# Reading a nanobody interface on an MmcQ/YjbR family protein

The surface covered by this nanobody is a patch of β-strands and neighboring loops on an MmcQ/YjbR family DNA-binding protein. It mixes lysines and arginines with aromatic rings. All structures and binding outcomes here come from computation, and none has been measured.

Target: MPLNSDDARRIALALPGAFEKLAWGLPTFRVEGGKVFASLDDSDTVLGVKCPQEDRAELIAAEPEKFFLREGHDDRYPWLRVRLGALDDEQELAAILADSWRQAAPKRLVAEHPETGSM

Starting nanobody: QVQLQESGGGLVQAGGSLRLSCAASGSTFNIDDMGWYRQAPGKEREFVAGIIDDELTNYADSVKGRFTISRDNDTVYLQMNSLKPEDTAVYYCAARQINLVDLGKSTTYWGQGTQVTVSS

Here is the predicted structure of the unmutated complex.
Amino acid sequence: MPLNSDDARRIALALPGAFEKLAWGLPTFRVEGGKVFASLDDSDTVLGVKCPQEDRAELIAAEPEKFFLREGHDDRYPWLRVRLGALDDEQELAAILADSWRQAAPKRLVAEHPETGSM
Amino acid sequence: QVQLQESGGGLVQAGGSLRLSCAASGSTFNIDDMGWYRQAPGKEREFVAGIIDDELTNYADSVKGRFTISRDNDTVYLQMNSLKPEDTAVYYCAARQINLVDLGKSTTYWGQGTQVTVSS
């Protein structure tokens, strides 16, 4: 079954210290004491997550049906766009969100949860 | 108490460029979101561009590819290229400060606005 924004929200909010805050009327997911780690777009079908630029290029090249960047907007920032409807594995989505969370969370919180985002 | 000071507005011919700046001052601790809105005569204030922290950006469809938002600490910028007469509006800077009691809420601060006029 294709995944959707309800799946993304549920998984994101289960991460340590995670909370939702609307920006421009759209969902963003942030870590207490940390930074934003995920967002949903205005179509409610595209998830944004942190992803180092070199890893991003490899992911997009390998699976362009799942992953893309918004040229002209994301070029300078380490963000990846994920088409939720192209995902059908909750464990894959959870890994994507947890990896982003690890990049956004305060170091002591990451240390308290060493298996979150380690895959 | 956050004060926002906008600059860079003015009159420009269609196809031209302007760069808006907005500096936040005062108690700027925990400002996580900054952005730009605009209001044309007879219309409601509308979102133009926003940036969270210093890297997550979003744009209104009407400005995608032409406008670029950026942030350096408590100063936000809007580079406006390929301006059109329909971009004529008062542009407002906005900043949101995290509510330490309720993290899902924030106080929004607004600048006084800067006029952008694009002549044909």

Residues are numbered sequentially along each chain, without an antibody numbering scheme. Substitutions are always in the binder, whose recognition loops are CDR1, CDR2 and CDR3. Each design is made from the running best and compared with it.

## 1. What does D32T/Y59R do to the starting design?

Predicted affinity increases greatly, and this design becomes the running best. In CDR1, D32 forms salt bridges with target K21 and R30, whereas the neutral T32 hydrogen-bonds to R30. In CDR2, Y59 rests against target H73, while R59 only grazes target E71 and G72. CDR3 also gains contacts with target K21, which may help, but this comparison cannot divide the credit between the substitutions.

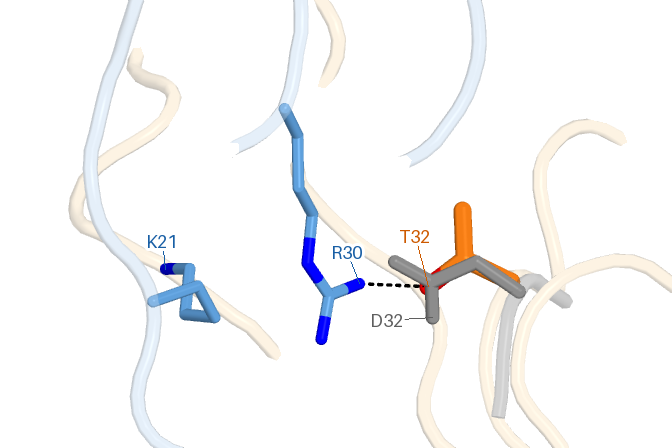
D32T beside target K21 and R30, with the old side chain gray, the new one orange and target residues blue. Dashes in these pictures mark polar contacts in a single prediction; a bond that most other predictions lack is treated as absent in the text.

## 2. What happens when R59Y restores the tyrosine?

Predicted affinity decreases, so R59 stays. The tyrosine regains its contact with target H73, yet the arginine is favored despite hardly reaching the target. Its charge may suit nearby target E71, but the contacts do not explain the preference.

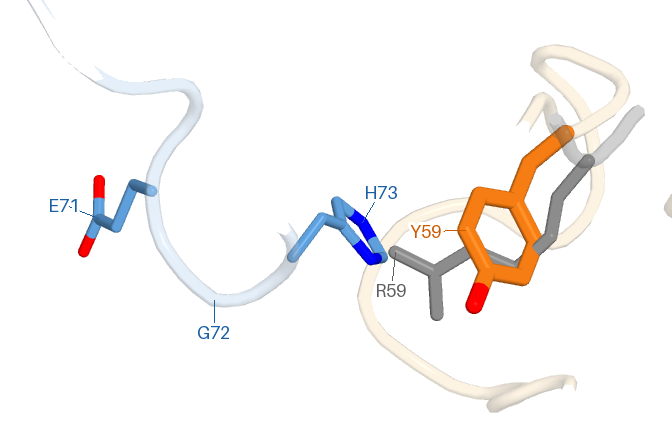
R59Y near target E71, G72 and H73.

## 3. How does I98Y/L103Q in CDR3 fare?

Computed binding goes down, and the pair is dropped. I98 lies against target K21, while the larger Y98 also reaches F19 and R30, hydrogen-bonding to the latter. Q103 keeps the leucine's contact with target E32 and bonds to the G33 backbone, but loses F19 and a backbone bond to K21. Removing a nonpolar partner from F19 could be costly, though neither substitution is tested alone.

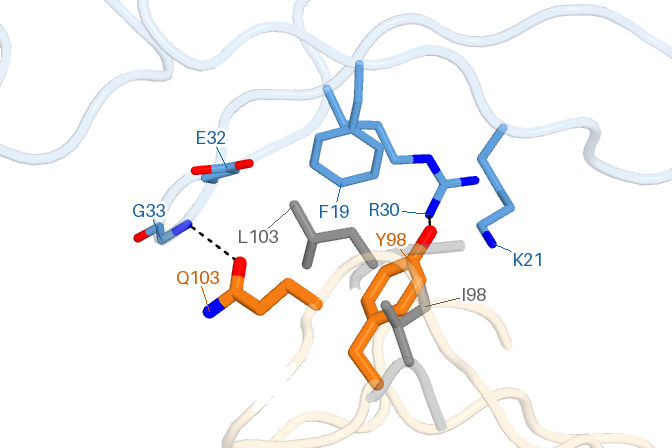
I98Y/L103Q with target F19, K21, R30, E32 and G33.

## 4. What is the effect of L56G/T57V in CDR2?

Predicted affinity is far lower, and the running best stands. The variant cannot be placed reliably on the target, so only the old contacts are informative. L56 nestles against target V36 and W79, and T57 touches target H73 and bonds to it through the backbone. Glycine removes a hydrophobic side chain and loosens the loop, while valine removes a hydroxyl. Either could contribute.

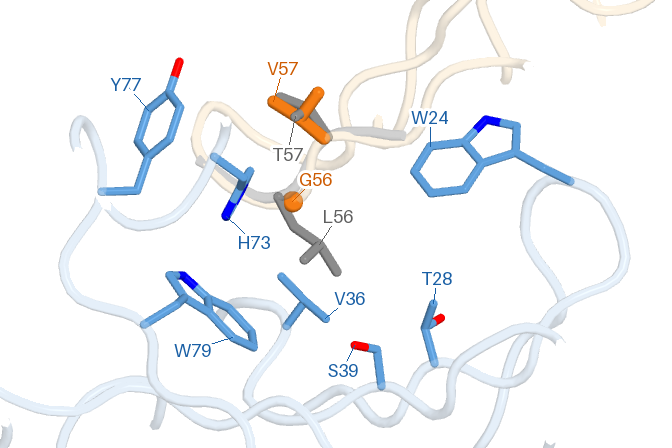
L56G/T57V overlaid on the earlier design's pose, near target V36, H73 and W79.

## 5. Where does L56F lead?

This substitution is predicted to diminish binding, so leucine remains. Phenylalanine keeps the contacts with target V36 and W79 and extends to W24 and S39. Touching more residues need not mean fitting better, and the rigid ring may suit this space less well than leucine.

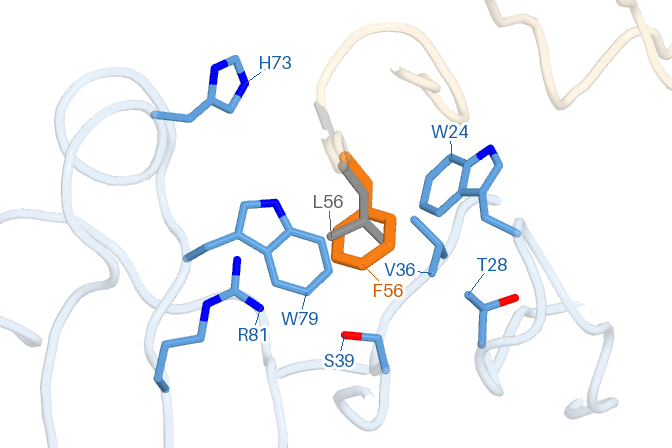
L56F among target W24, V36, S39 and W79.

## 6. What follows from R96Q/K105T in CDR3?

Predicted affinity increases, making this the running best. R96 touches target K21 and bonds to the L22 backbone, but also holds a positive charge close to target R30. Q96 is neutral and hydrogen-bonds to K21. K105 only brushes target K21, and T105 makes no lasting contact.

Binder D33 and D54 gain salt bridges to target K21 and K35, respectively. Shedding positive charge beside a positive patch plausibly relieves repulsion, although the benefit belongs to the pair.

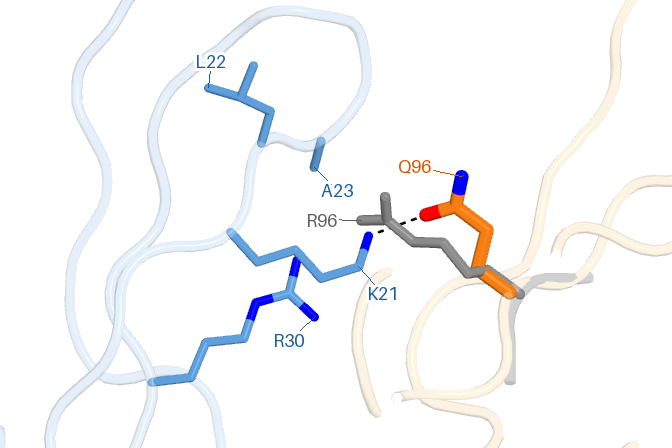
R96Q near target K21, L22 and R30.

## 7. What does G50E/L56H do in CDR2?

Computed binding goes down sharply, and neither substitution is kept. Binder G50 scarcely meets target W24, whereas E50 presses against it and forms a hydrogen bond. Binder F47 and I52 lose their contacts with that tryptophan. Meanwhile, H56 touches target Y77 and W79 but lacks the leucine's contact with V36. Polar groups may be disturbing nonpolar packing at either site.

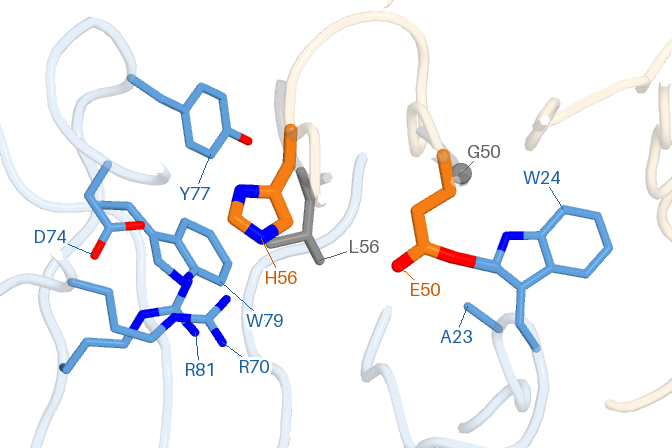
G50E/L56H near target W24, Y77 and W79.

## 8. How does the binder respond to D33L/I52A?

Predicted affinity decreases greatly, leaving the running best unchanged. No dependable arrangement of the complex emerges. In the running best, D33 in CDR1 forms salt bridges with target K21 and R30, and I52 in CDR2 lies against target A23, W24, T28, R30 and V36. Leucine cannot pair with charges and alanine fills much less space, so both losses are plausible causes.

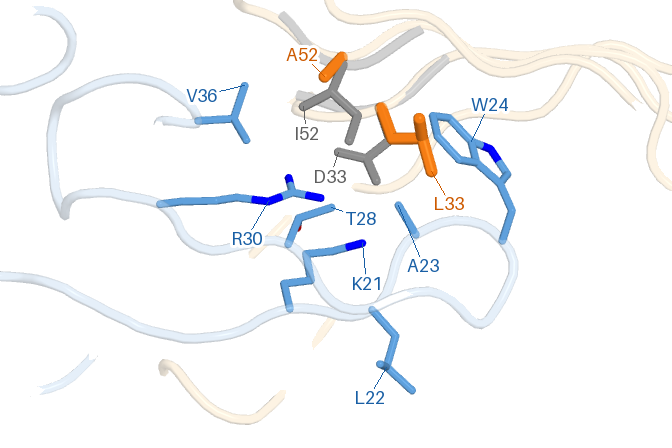
D33L/I52A overlaid on the earlier design's pose, near target K21, W24, R30 and V36.

## 9. What comes of N58V in CDR2?

Predicted affinity is essentially unchanged, and N58 is retained. Both side chains touch target W24, and valine also reaches L26. Binder Y37 gains a hydrogen bond to W24, while I52 loses contact with target R30. The position appears to accept a polar or nonpolar residue of this size.

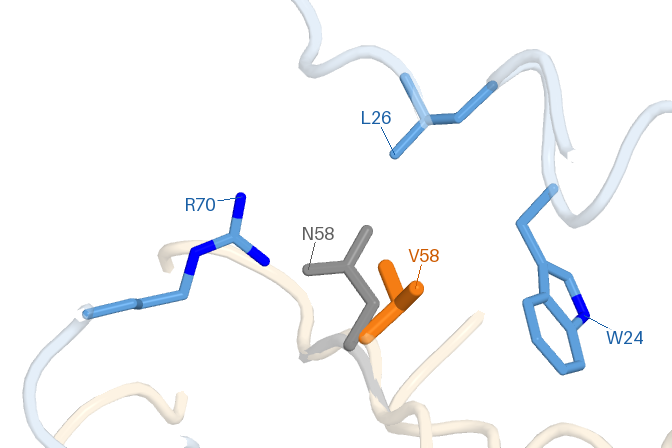
N58V beside target W24 and L26.

## 10. What happens with E55D in CDR2?

The substitution is predicted to boost binding, and it joins the running best. Aspartate keeps the glutamate's salt bridge to target K50, its backbone bond to H73 and its contact with Y77. The hydrogen bond to target W79 now comes from the binder's backbone. A shorter acid may hold the same charge pairing with less flexibility to lose on binding.

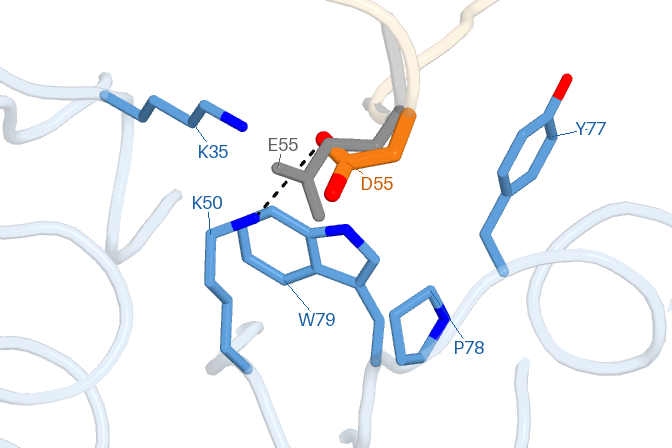
E55D with target K50, Y77 and W79.

## 11. How does D53K/D55Y in CDR2 compare?

Predicted affinity is much lower, so both aspartates stay. D53 lies against target K35 and bonds to the V36 backbone, whereas K53 has no consistent partner. Y55 still touches target Y77 but gives up the K50 salt bridge and the backbone bonds to H73 and W79. Binder T57 also loses its hold on target R70 and H73. Removing acids and adding a positive charge probably suits this lysine-bearing surface poorly.

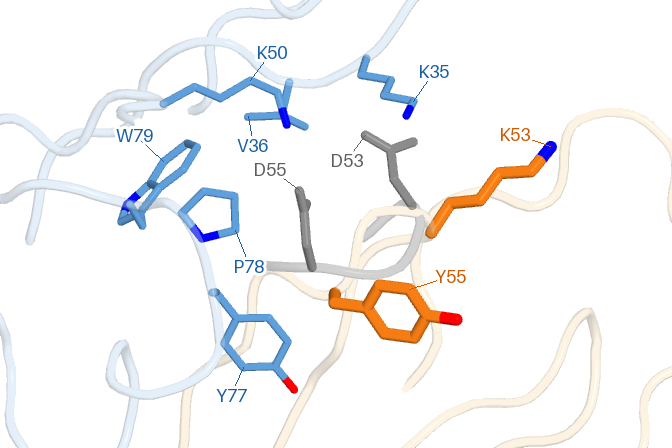
D53K/D55Y near target K35, V36, K50 and Y77.

## 12. What does the isomer swap L56I do?

Computed binding goes down steeply, and leucine is kept. Isoleucine still touches target V36 and W79, but its neighbors shift. Binder D53 loses target K35 and the V36 backbone, and D55 loses its bond to target H73. Isoleucine branches closer to the backbone than leucine does, which may distort this part of CDR2.

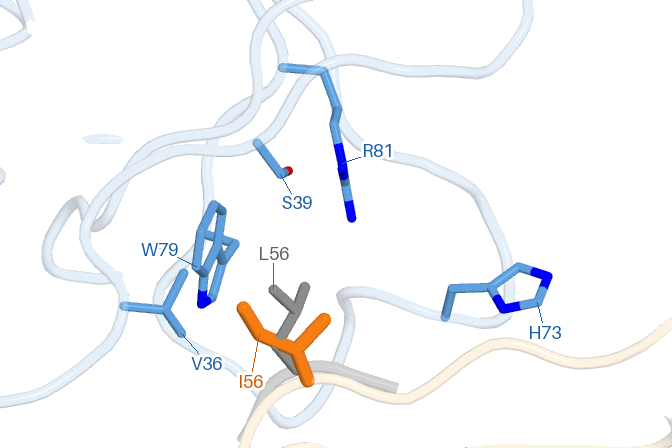
L56I with target V36, H73 and W79.

## 13. And what about L56V?

Predicted affinity decreases, so the running best holds. Valine also branches next to the backbone and keeps target V36 and W79, and binder D53 and D55 lose the same contacts as with isoleucine. This supports the idea that shape matters here. Binder R59 gains a bond to the target G72 backbone, though the contacts do not clearly explain why valine costs less than isoleucine.

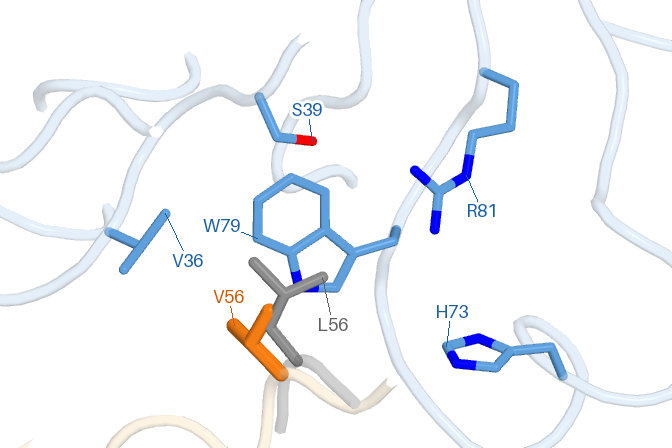
L56V with target V36, H73 and W79.

## 14. What is the effect of L103P in CDR3?

Computed binding stays about level, and L103 remains. Proline touches target F19 and E32 just as leucine does, and binder I98 also reaches F19. A compact nonpolar ring seems to serve about equally well here.

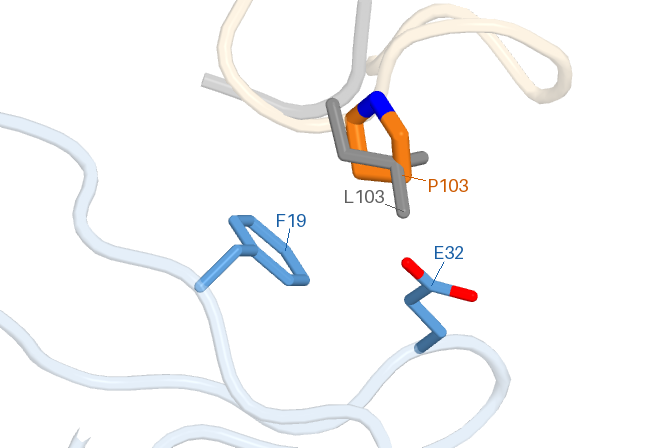
L103P beside target F19 and E32.

## 15. How does D55S/R59P in CDR2 fare?

The pair is predicted to diminish binding and is set aside. Serine touches target Y77 and hydrogen-bonds to W79, but lacks the aspartate's K50 salt bridge and backbone bond to H73. Position 59 stays marginal, with proline skimming target R70 and H73 where arginine skims G72. Binder T57 also loses its bond to H73. The missing charge pair is a likely cost, but proline's constraint on the backbone could matter too.

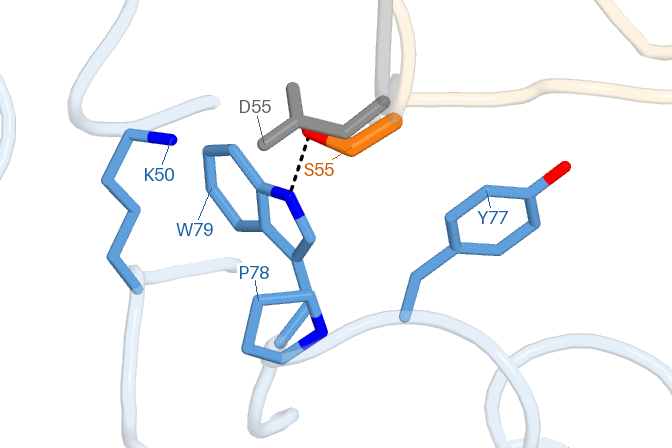
D55S near target K50, Y77 and W79.

## 16. What happens with I52W in CDR2?

Predicted affinity decreases markedly, so isoleucine stays. Tryptophan keeps target A23, W24 and V36 and exchanges R30 for T28. Further along the loop, binder D55 loses its backbone bonds to target H73 and W79, and T57 loses its bond to R70. The bulky ring probably pushes CDR2 out of position.

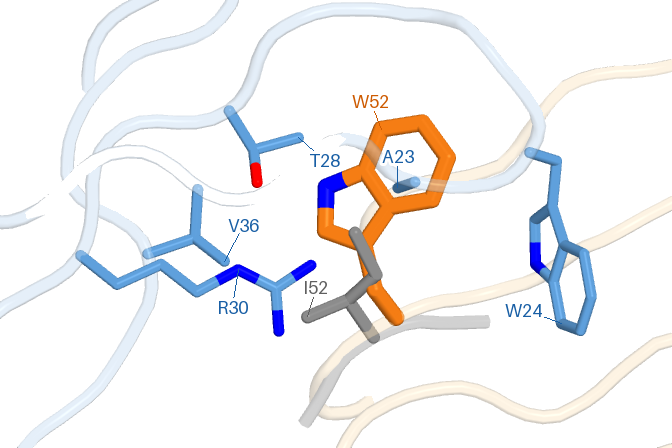
I52W among target A23, W24, T28, R30 and V36.

## 17. Where does D53K/L103F lead?

Predicted affinity is far lower, and neither substitution is carried forward. In CDR3, phenylalanine preserves the leucine's contacts with target F19 and E32. In CDR2, K53 again loses the aspartate's hold on target K35 and V36. Binder D55 also loses its backbone bonds, and L56 leaves V36. Repulsion between binder K53 and target K35 would fit both designs carrying D53K, although that substitution is never isolated.

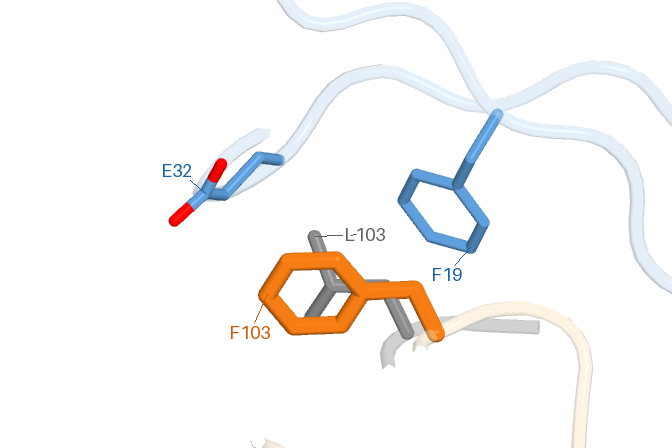
L103F beside target F19 and E32.

## 18. What does D55E/R59Y do in CDR2?

Computed binding goes down, and the running best is retained. E55 keeps the salt bridge to target K50 and the backbone bond to H73, but loses the aspartate's contacts with Y77 and W79. Y59 has no stable partner, where R59 lightly touches target G72. The result agrees with the separate comparisons in designs 2 and 10.

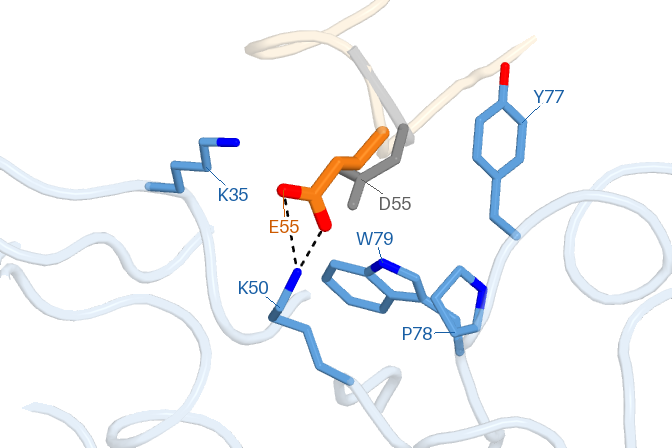
D55E with target K50, Y77 and W79.

## What this target wants from a binder

The best overall is design 10, which carries D32T/E55D/Y59R/R96Q/K105T. Its modelled interface is confident, and its predicted affinity is far higher than that of the starting design.

Final nanobody: QVQLQESGGGLVQAGGSLRLSCAASGSTFNITDMGWYRQAPGKEREFVAGIIDDDLTNRADSVKGRFTISRDNDTVYLQMNSLKPEDTAVYYCAAQQINLVDLGTSTTYWGQGTQVTVSS

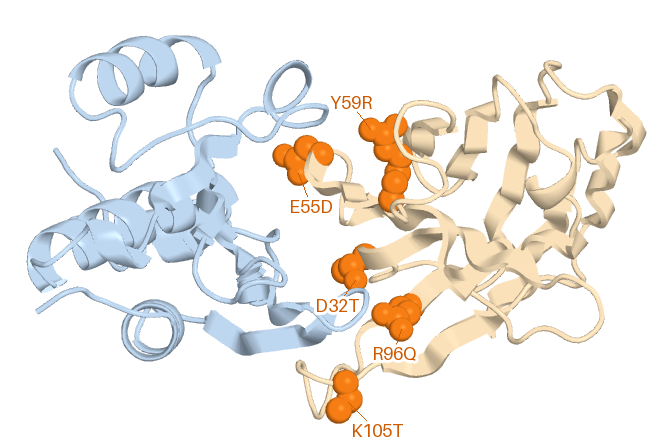
The whole final complex, with the target pale blue, the binder pale orange and side chains that differ from the start shown as orange spheres.

The predictions favor an interface carried largely by CDR2, with closely fitted aliphatic side chains. Binder I52 sits against target A23, W24, R30 and V36, and L56 against V36 and W79. Leucine is preferred to every replacement tried at 56, even its isomer. Binder F47 and N58 flank target W24, while the backbones of D55 and T57 secure the loop to target R70, H73 and W79.

Around this core, the predictions favor acidic or neutral polar groups facing the target's positive charges. Binder D33 pairs with target K21 and R30, D53 lies by K35, and D55 pairs with K50, where aspartate is preferred to glutamate. T32 and Q96 provide neutral hydrogen bonds, though each is tested only alongside another substitution. At the edge, arginine is favored over tyrosine at 59, while 58 tolerates valine and 103 tolerates proline.

The predictions argue against tryptophan at 52, and against a ring or branching next to the backbone at 56. On the evidence of paired substitutions, they also discourage removing the acids at 33, 53 and 55 or placing positive charge beside target K21, R30 and K35. Extra contacts at one position are a poor trade when the rest of CDR2 loses its hold.